Target: YjgF-like protein, from Agaricomycetes: MQPVYTPDAVPPLPVFSQAATSDGHVYVSGNIGCTKDFKLVEGGIQAETRAALENLQIVLAAAGSGLEHIVKANIYMLNMEKEFQLMNEVYAKFFASDKMPARTCVGVAYLPFGAAVEIECIAEIPK
Starting binder, a minibinder and the first baseline: RFIEAMKLAIEELKNSEDEQLKLIGMSAEFILERYGEENAADWILHLLKTNPKVYKIFKKIYDSV

Backbone model:
């Protein structure tokens, strides 16, 4: 297992890596829609979803992967009941419709900084 | 001089009561320890341009070393 570090993404804390690689796969830590200095983007669920996916893309690229290589995504939402479809509208634009990754989406009691969404993923690293 | 000031600023940030500044300090310390002075400096330089509170802390320390 090798930890991934890139200065281009939200920085890691001592208790996790931005991602880890193993056996041709990359396991990306959950990302909220924040800037590199831990400020949530303005604009609500759709802006946060876009930023979270953009943050994942930066980490995936550092590992030699990309959004198109994601096999499984997990989505955690603060207000899933009200915001699920708004999140989906943005989320779907990041993937080819014939190559959507497997997905779990659940509601949670709280996310860091009161974020509306957090997304983690597992991707293949192409040869 | 920059690296000396950066290390002092990291300690002040880690001990801040402001949660964002505390996380910034903890991350910068971890990057410094695990990934070296150059990587930590790159991130701190970004923050000096984008975060007025970090800039103020760093500037005061930098001027005093």
């Amino acid at each position: 297992m090798q930890p991934v570090y890139t200065p281009d993404a939200v920085p890691p804390l001592p208790v996790f890596s931005q991602a880890a690689t193993s056996d041709g796969h990359v396991y990306v830590s959950g990302n909220i829609g924040c800037t590199k200095d831990f400020k949530l983007v303005e604009g609500g669920i759709q802006a946060e979803t876009r930023a979270a996916l953009e943050n994942l893309q930066i980490v995936l690229a550092a590992a030699g992967s990309g959004l198109e290589h994601i096999v499984k995504a997990n989505i955690y939402m603060l207000n899933m009941e009200k915001e699920f479809q708004l999140m989906n509208e943005v989320y779907a634009k990041f993937f080819a419709s014939d190559k959507m990754p497997a997905r779990t989406c659940v509601g949670v009691a709280y996310l860091p900084f009161g974020a509306a969404v957090e997304i983690e993923c597992i991707a293949e690293i192409p040869k | 001089r920059f690296i000396e000031a950066m290390k002092l600023a990291i300690e002040e940030l880690k001990n801040s009561e402001d949660e964002q500044l505390k996380l910034i300090g903890m991350s910068a310390e971890f990057i410094l320890e695990r990934y070296g002075e150059e990587n930590a400096a790159d991130w701190i330089l970004h923050l000096l341009k984008t975060n007025p509170k970090v800039y103020k802390i760093f500037k005061k320390i930098y001027d005093s070393v």

Every structure here, and every gain or loss in binding, is a structure prediction model's computed judgement of a variant's interface, not a laboratory measurement.

**Design 1: positions 20, 30 and 51**

Problem: On the binder, helix 2 takes Gln20→Glu and Phe30→Leu, and a loop takes Asn51→Asp. How does the design compare with the starting binder?

Solution: It scores below the baseline, which stays in place. Gln20 had hydrogen-bonded to the backbone of target Phe38, Phe30 had packed against target Pro12, Leu13 and Pro14, and Asn51 had sat loosely near target Asp37 and Lys39. The variant yields no interface the model trusts, so its new contacts cannot be read. One possible factor is charge, since Asp51 would put a second negative group near target Asp37.

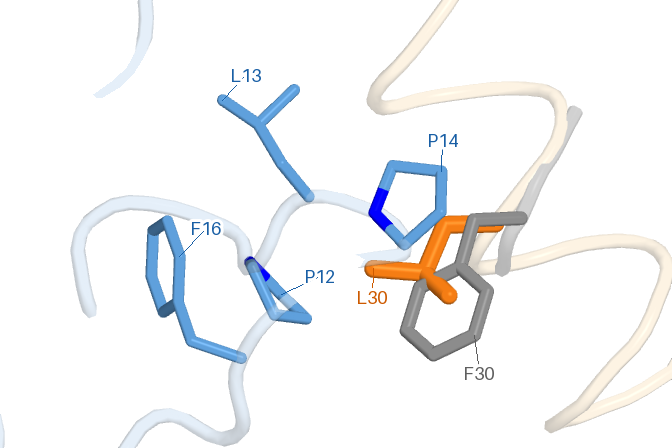
Phe30→Leu on the binder, with the old side chain in gray, the new one in orange and target Pro12, Leu13, Pro14 and Phe16 in blue; the variant is laid onto the earlier design's pose. Throughout, dashed lines are the polar contacts of just the one model drawn; the text follows the consensus of the predictions, so the two can differ.

**Design 2: positions 20, 30 and 43**

Problem: The starting binder now receives Gln20→Arg and Phe30→His on helix 2, and Trp43→Tyr on helix 3. What do a longer, charged side chain and two smaller rings do?

Solution: The modelled interaction gets much stronger, and all three replacements enter the new baseline. Arg20 keeps the hydrogen bond to the backbone of target Phe38 and adds packing on Phe38, Lys39 and Phe113. His30 touches the same three target residues as Phe30 did. Tyr43 stays on target Pro11, gives up Phe38, and gains Lys36, including a hydrogen bond to its backbone. The added reach of Arg20 and the polar hydroxyl of Tyr43 probably both help, though their shares are not separated.

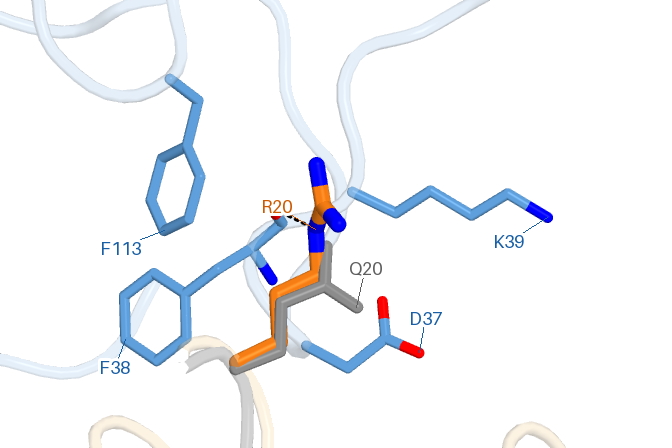
Gln20→Arg on the binder, beside target Asp37, Phe38, Lys39 and Phe113.

**Design 3: positions 23, 35 and 43**

Problem: Leu23→Val and Tyr35→Leu alter helix 2, while Tyr43→Phe on helix 3 removes a single hydroxyl. Does the binder tolerate this trimming?

Solution: This design underperforms the baseline in silico, so nothing is carried forward. Val23 still packs on target Leu13, Phe38 and Phe113, and Leu35 still meets target Tyr5. The visible change is at position 43, where Phe keeps Pro11 but loses Lys36 and the hydrogen bond to its backbone. Phe has no hydroxyl to make that bond, which may account for much of the drop.

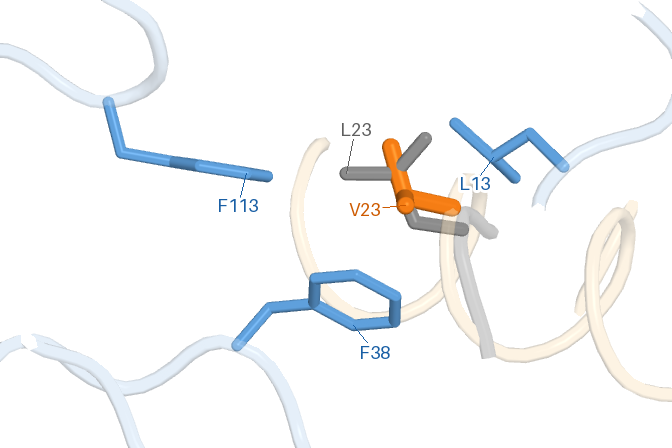
Leu23→Val on the binder, beside target Leu13, Phe38 and Phe113.

**Design 4: positions 35, 46 and 47**

Problem: Tyr35→His on helix 2 joins His46→Asn and Leu47→Met on helix 3. Can these side chains stand in for the originals?

Solution: The replacements are predicted to weaken binding, and the baseline holds. His35 still reaches target Tyr5, and Met47 covers target Lys36 as well as Asp37, which Leu47 already touched. Asn46, however, is left with only a marginal contact to Lys36, and Tyr43 no longer packs there. The smaller Asn may simply cover Lys36 less well than His did.

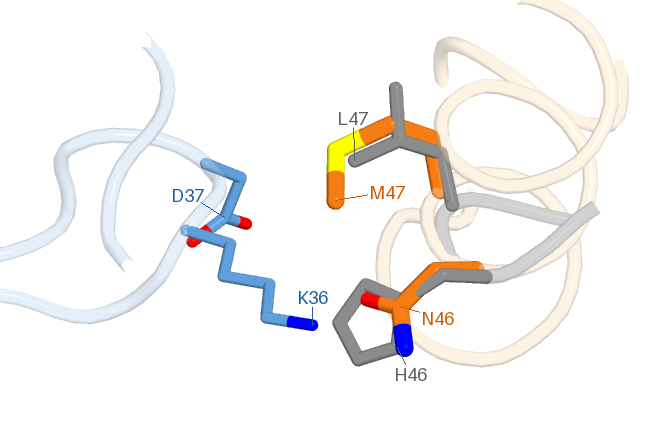
Leu47→Met and His46→Asn on the binder, beside target Lys36 and Asp37.

**Design 5: positions 23 and 24**

Problem: Two neighbors on helix 2 become large aromatics, through Leu23→Phe and Ile24→Trp. Is there room for the extra bulk?

Solution: The design scores far below the baseline, which is kept. Leu23 had packed on target Leu13, Phe38 and Phe113, and Ile24 on target Asp37 and Phe38. With both enlarged, the model finds no reliable way to place the binder. The likeliest reading is that the added size does not fit, but the pair was tested together, so neither can be blamed alone.

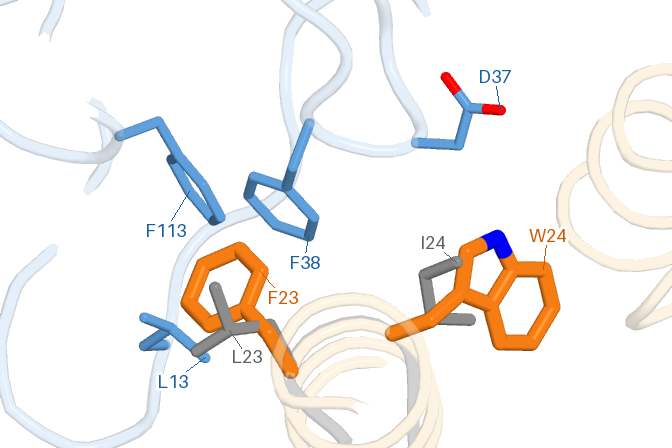
Leu23→Phe and Ile24→Trp on the binder, beside target Leu13, Asp37, Phe38 and Phe113; the variant is laid onto the earlier design's pose.

**Design 6: positions 35 and 39**

Problem: Tyr35→Trp on helix 2 and Asn39→Tyr on helix 3 both add aromatic surface. What is that worth?

Solution: Very little by itself: the design scores about level with the baseline, and the replacements are not kept. Trp35 adds target Pro3 to its contact with Tyr5, and Tyr39 adds target Pro7 to its own contact with Tyr5. Binder Glu19 also comes to rest against target Phe113. Why these extra contacts bring no predicted gain is not clear from the contacts themselves.

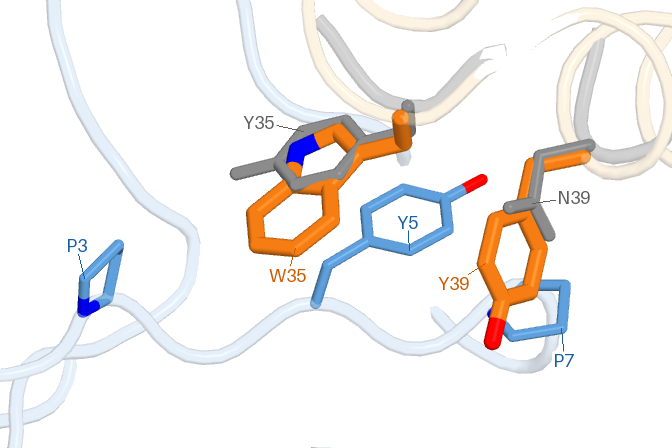
Tyr35→Trp and Asn39→Tyr on the binder, beside target Pro3, Tyr5 and Pro7.

**Design 7: positions 26, 30 and 32**

Problem: Helix 2 takes three replacements, Met26→Glu, His30→Ser and Leu32→Met. How much does the interface depend on these side chains?

Solution: The expected affinity hardly moves, and the baseline is unchanged. Ser30 holds only target Pro14, where His30 had also covered Pro12 and Leu13. Glu26 now packs on Pro14, Glu19 picks up Phe113, and position 32 has no steady target contact in either version. The new contacts may offset what the small Ser gives up.

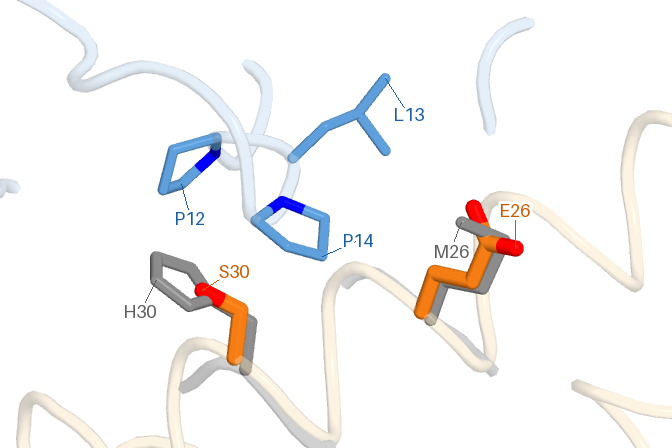
His30→Ser and Met26→Glu on the binder, beside target Pro12, Leu13 and Pro14.

**Design 8: positions 23, 43 and 47**

Problem: Leu23→Val on helix 2 is combined with Tyr43→Phe and Leu47→Met on helix 3. Where does this mixture land?

Solution: Below the baseline, which therefore stands. Val23 keeps all three of Leu23's target contacts, and Met47 adds Lys36 to Asp37. Arg20 shifts its hydrogen bond from the backbone of target Phe38 to that of Asp37, and forms a salt bridge with Asp37. Even so, Phe43 again lacks the hydrogen bond to the backbone of Lys36, a plausible cause of the loss here as in design 3.

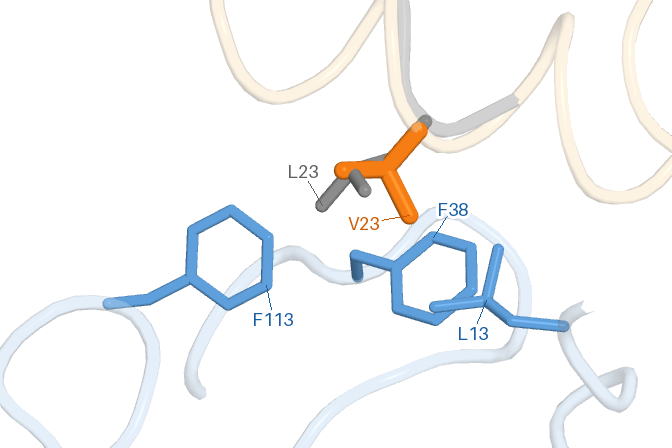
Leu23→Val on the binder, beside target Leu13, Phe38 and Phe113.

**Design 9: positions 30, 42 and 46**

Problem: His30→Ser sits on helix 2, with Asp42→Glu and His46→Gln on helix 3. Can the interface absorb all three?

Solution: Not according to the model, which places this design far below the baseline and offers no dependable pose. The baseline remains. His30 had packed on target Pro12, Leu13 and Pro14, and His46 on target Lys36, while Asp42 had no steady contact. Ser30 was tolerated in design 7, so it is unlikely to be the whole story, and the contacts do not say what is.

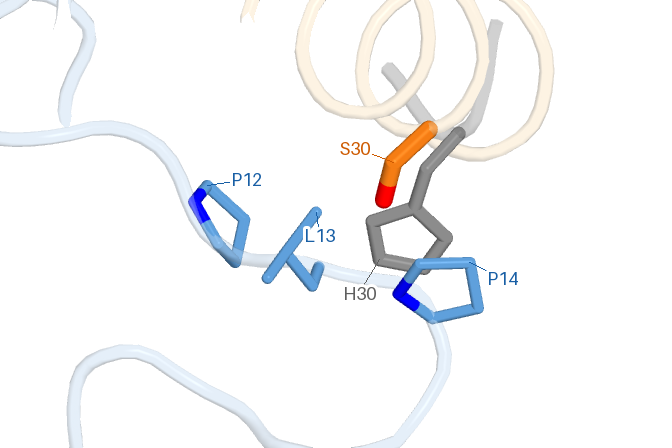
His30→Ser on the binder, beside target Pro12, Leu13 and Pro14; the variant is laid onto the earlier design's pose.

**Design 10: positions 30, 31 and 51**

Problem: His30→Ser and Ile31→Tyr are neighbors on helix 2, and Asn51→Val lies in the loop. Does the binder stay where it was?

Solution: It does not; it adopts a different pose, and the modelled interaction gets much weaker. The baseline is retained. Ser30 now meets target Phe113, with a hydrogen bond to its backbone. Tyr31 leaves target Tyr5 for Phe113 and Gly114, and hydrogen-bonds to the backbone of Leu111. Val51, which is nonpolar, cannot replace the side-chain hydrogen bond Asn51 made to target Asp37, and that may contribute.

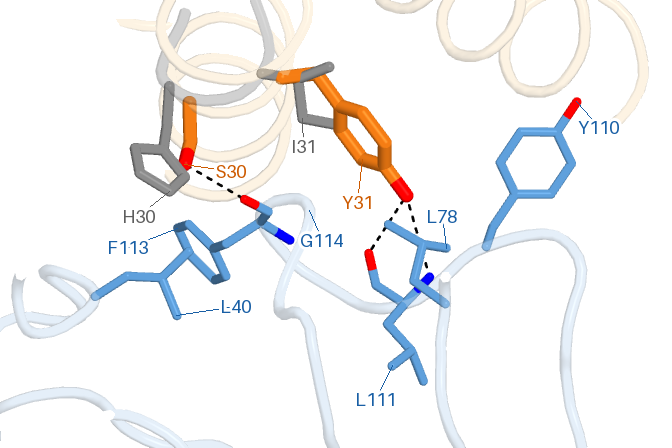
Ile31→Tyr and His30→Ser on the binder, beside target Leu40, Leu78, Tyr110, Leu111, Phe113 and Gly114; the old binder is laid onto the new pose.

**Design 11: positions 24, 46 and 51**

Problem: Ile24→Val trims helix 2, His46→Lys adds a charge to helix 3, and Asn51→Phe puts an aromatic in the loop. Do the new interactions pay for the old?

Solution: The design falls far short of the baseline in silico, and none of it is kept. Lys46 gains a salt bridge with target Asp8 and a hydrogen bond to the backbone of Pro7, and Arg20 pairs with Asp37. Against that, Val24 loses Asp37, Phe51 packs on Asp37 without the hydrogen bond, Arg20 leaves the backbone of Phe38, and Tyr43 no longer packs on Lys36. Lys46 also sits near Lys36, where two positive charges would be expected to repel.

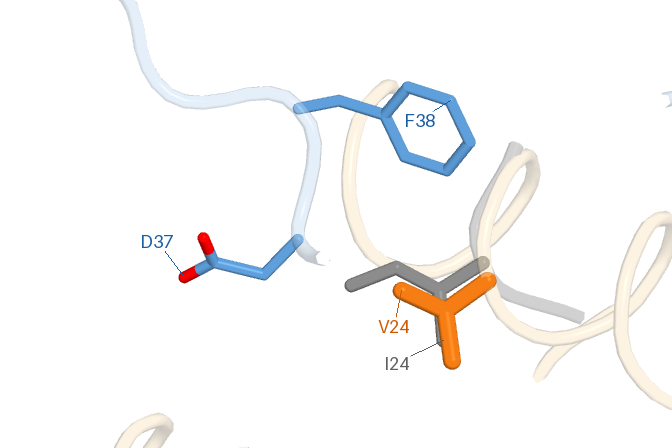
Ile24→Val on the binder, beside target Asp37 and Phe38.

**Design 12: positions 27, 31 and 43**

Problem: Ser27→Ala and Ile31→Met fall on helix 2, and Tyr43→Lys on helix 3. What happens when the ring at 43 gives way to a charged chain?

Solution: Predicted binding drops sharply, with no pose to rely on, and the baseline stays. Ser27 had packed on target Pro11 and hydrogen-bonded to the backbone of Pro12, Ile31 had packed on Tyr5, and Tyr43 had joined Pro11 to Lys36. A lysine at 43 would bring positive charge toward target Lys36, a likely handicap, though the other two changes may also matter.

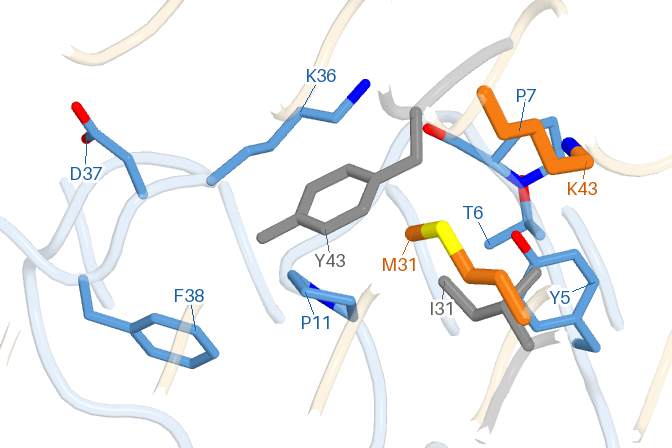
Tyr43→Lys and Ile31→Met on the binder, beside target Tyr5, Thr6, Pro7, Pro11, Lys36, Asp37 and Phe38; the variant is laid onto the earlier design's pose.

**Design 13: positions 27, 39 and 53**

Problem: Ser27→Val makes helix 2 more nonpolar, Asn39→Tyr returns on helix 3, and Lys53→Glu reverses a charge on helix 4. Is losing a polar group at 27 a fair trade?

Solution: The design outperforms the baseline and replaces it, carrying all three changes forward. Val27 gives up the hydrogen bond to the backbone of target Pro12 but packs on Pro11, Leu13 and Phe38. Tyr39 touches target Tyr5 and Pro7, while position 53 has no steady contact before or after. Since Tyr39 added little alongside Trp35 in design 6, the nonpolar match at Val27 is a reasonable, unproven explanation.

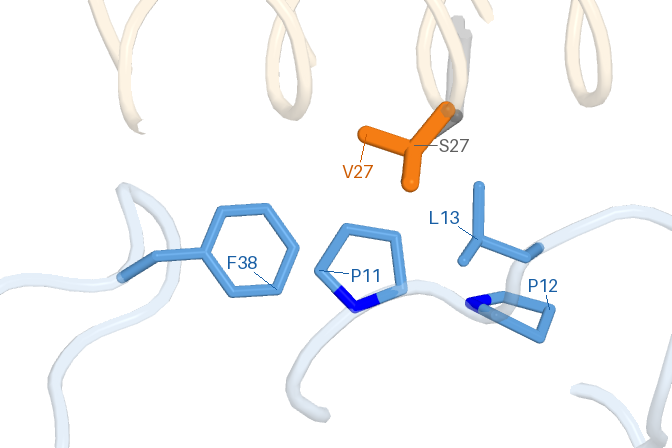
Ser27→Val on the binder, beside target Pro11, Pro12, Leu13 and Phe38.

**Design 14: positions 23, 42 and 47**

Problem: Leu23→Pro goes into helix 2, with Asp42→Glu and Leu47→Ser on helix 3. Can the helix carry a proline here?

Solution: The design is predicted to bind far more weakly, without a credible pose, so the baseline is untouched. Leu23 had packed on target Leu13, Phe38 and Phe113, and Leu47 on target Asp37; Asp42 had no steady contact. Proline commonly disrupts helices, which makes it the leading suspect, although the three changes were never separated.

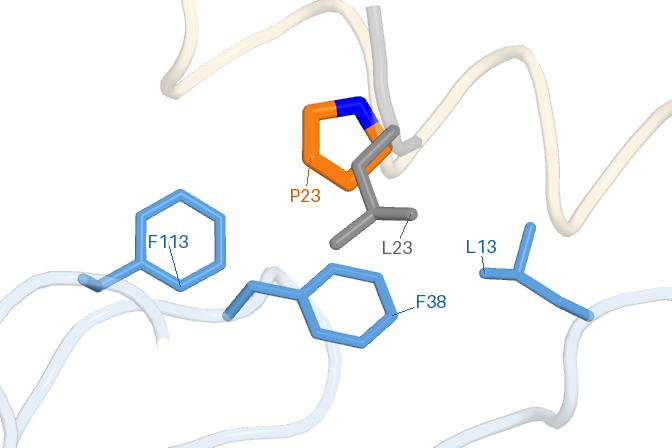
Leu23→Pro on the binder, beside target Leu13, Phe38 and Phe113; the variant is laid onto the earlier design's pose.

**Design 15: positions 20, 43 and 50**

Problem: Arg20→Asp reverses a charge on helix 2, while helix 3 takes Tyr43→Trp, restoring the starting residue, and Thr50→His. How does the interface respond?

Solution: It scores far below the baseline, which is kept, and the model commits to no pose. Arg20 had hydrogen-bonded to the backbone of target Phe38 and packed on Phe38, Lys39 and Phe113. Tyr43 had held Pro11 and Lys36, and Thr50 had lain at the edge of Asp37. The short Asp probably cannot cover what the long Arg did.

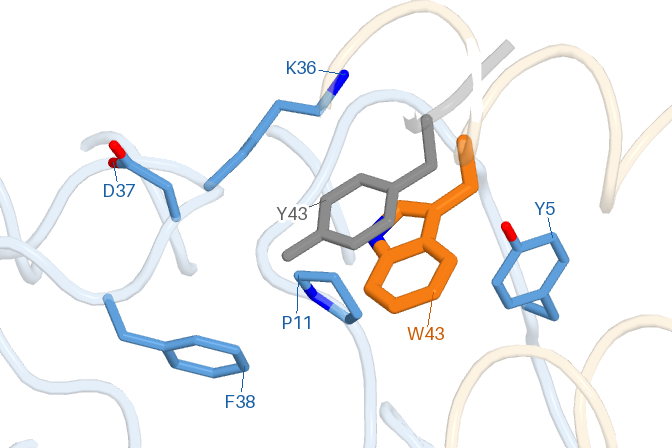
Tyr43→Trp on the binder, beside target Tyr5, Pro11, Lys36, Asp37 and Phe38.

**Design 16: positions 20, 24 and 51**

Problem: Arg20→Tyr and Ile24→Met reshape helix 2, and Asn51→Glu charges the loop. Can an aromatic take over from arginine?

Solution: This combination is expected to reduce affinity greatly, again with no trustworthy pose, and the baseline persists. It puts at risk Arg20's contacts with target Phe38, Lys39 and Phe113, Ile24's packing on Asp37 and Phe38, and Asn51's hydrogen bond to Asp37. Glu51 would face Asp37 with a like charge, one probable source of trouble among three changes.

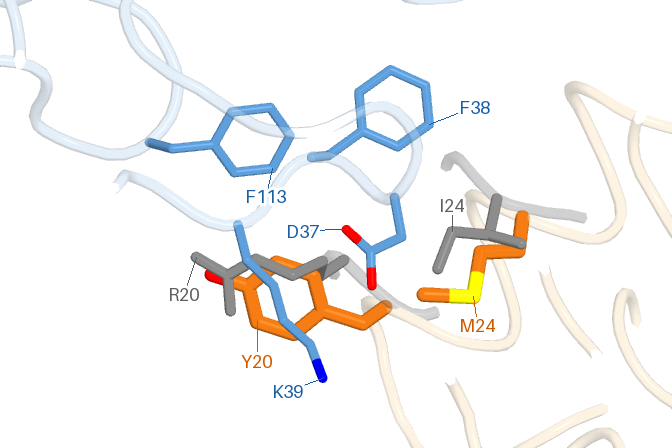
Arg20→Tyr and Ile24→Met on the binder, beside target Asp37, Phe38, Lys39 and Phe113.

**Design 17: positions 23 and 26**

Problem: Two nonpolar side chains on helix 2 are exchanged for others, Leu23→Val and Met26→Leu. Can such a modest reshaping matter?

Solution: It is predicted to strengthen binding, and both replacements join the baseline. Val23 keeps target Phe38 and Phe113 but lets go of Leu13, which Leu26 still covers, as Met26 did. The contacts alone do not explain the improvement. Val23 had appeared in two weaker designs, each time beside Phe43, so its effect may depend on its partners.

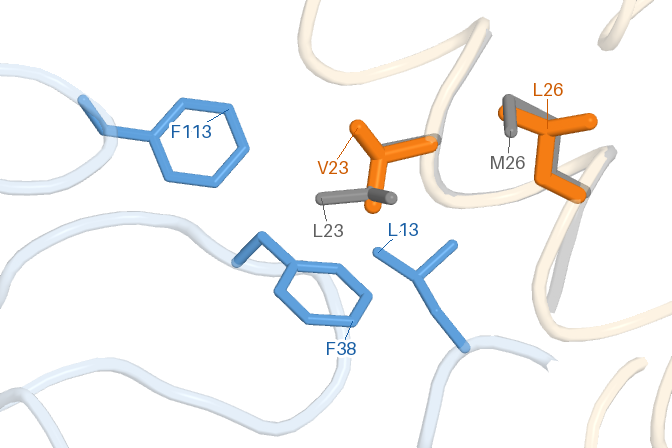
Leu23→Val and Met26→Leu on the binder, beside target Leu13, Phe38 and Phe113.

**Design 18: positions 20, 24 and 39**

Problem: Arg20→Ile and Ile24→Lys swap the character of two helix 2 positions, and Tyr39→Ile removes a ring from helix 3. Does the interface survive?

Solution: The design scores far below the baseline, with no pose the model stands behind, and the baseline is not replaced. Arg20 had served target Phe38, Lys39 and Phe113, Ile24 had packed on Asp37 and Phe38, and Tyr39 on Tyr5 and Pro7. Lys24 would place a charge where a nonpolar side chain had met Phe38, a plausible but unisolated cause.

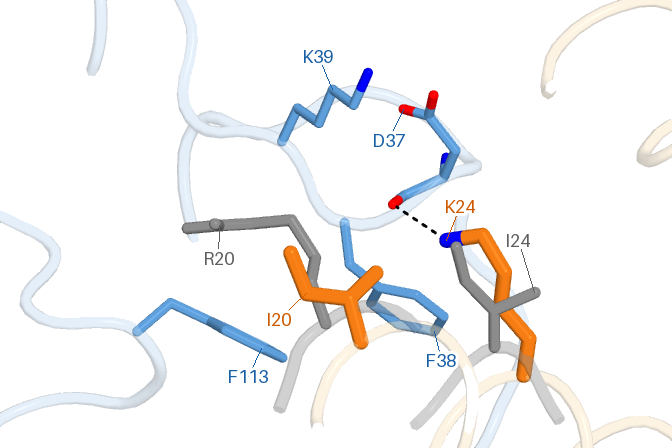
Arg20→Ile and Ile24→Lys on the binder, beside target Asp37, Phe38, Lys39 and Phe113.

**The best design**

The best design overall is the one from design 17, predicted to bind far more strongly than the starting binder. It carries Gln20→Arg, Leu23→Val, Met26→Leu, Ser27→Val, Phe30→His, Asn39→Tyr, Trp43→Tyr and Lys53→Glu.

Final binder: RFIEAMKLAIEELKNSEDERLKVIGLVAEHILERYGEEYAADYILHLLKTNPEVYKIFKKIYDSV

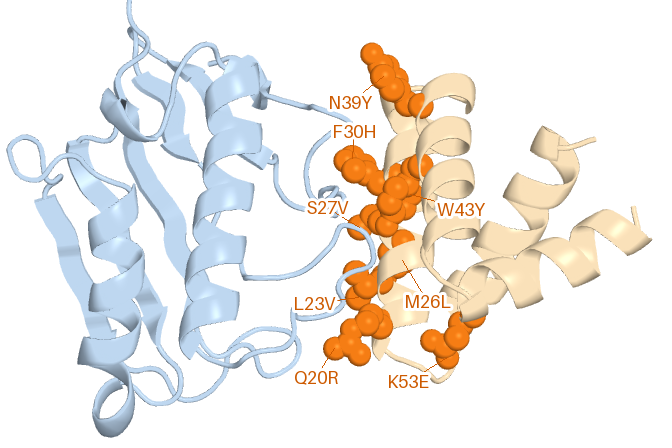
The whole final complex, with the target in pale blue, the binder in pale orange and the side chains that differ from the start as orange spheres.

**What this target wants from a binder**

The predictions favor a mostly nonpolar helix 2 laid over target Pro11 to Pro14, Phe38 and Phe113, with a few polar contacts around it. Positions 23, 24, 26 and 27 do the packing, and they favor mid-sized nonpolar side chains: Val, Ile, Leu and Val in the best design. Designs with Phe or Pro at 23, or Trp or Lys at 24, fare far worse, always in company with other changes.

Position 20 favors a long side chain that packs and also hydrogen-bonds to the backbone of Phe38. Arg does both, while every design with Glu, Asp, Tyr or Ile there loses ground. Position 43 favors Tyr, which rests on Pro11 and hydrogen-bonds to the backbone of Lys36; Phe, Lys and Trp all appear in weaker designs once Tyr is in place.

Around target Tyr5, Ile31, Tyr35 and Tyr39 supply nonpolar and aromatic contact. Near Lys36 and Asp37, the predictions favor keeping His46, Leu47 and Asn51, since every design that changes one of them scores lower. Extra positive charge beside Lys36, or negative charge beside Asp37, is best avoided. Position 30 is more forgiving: His serves well, and Ser held level once.

Most replacements were tested in groups, so these are preferences to test one at a time, not settled rules.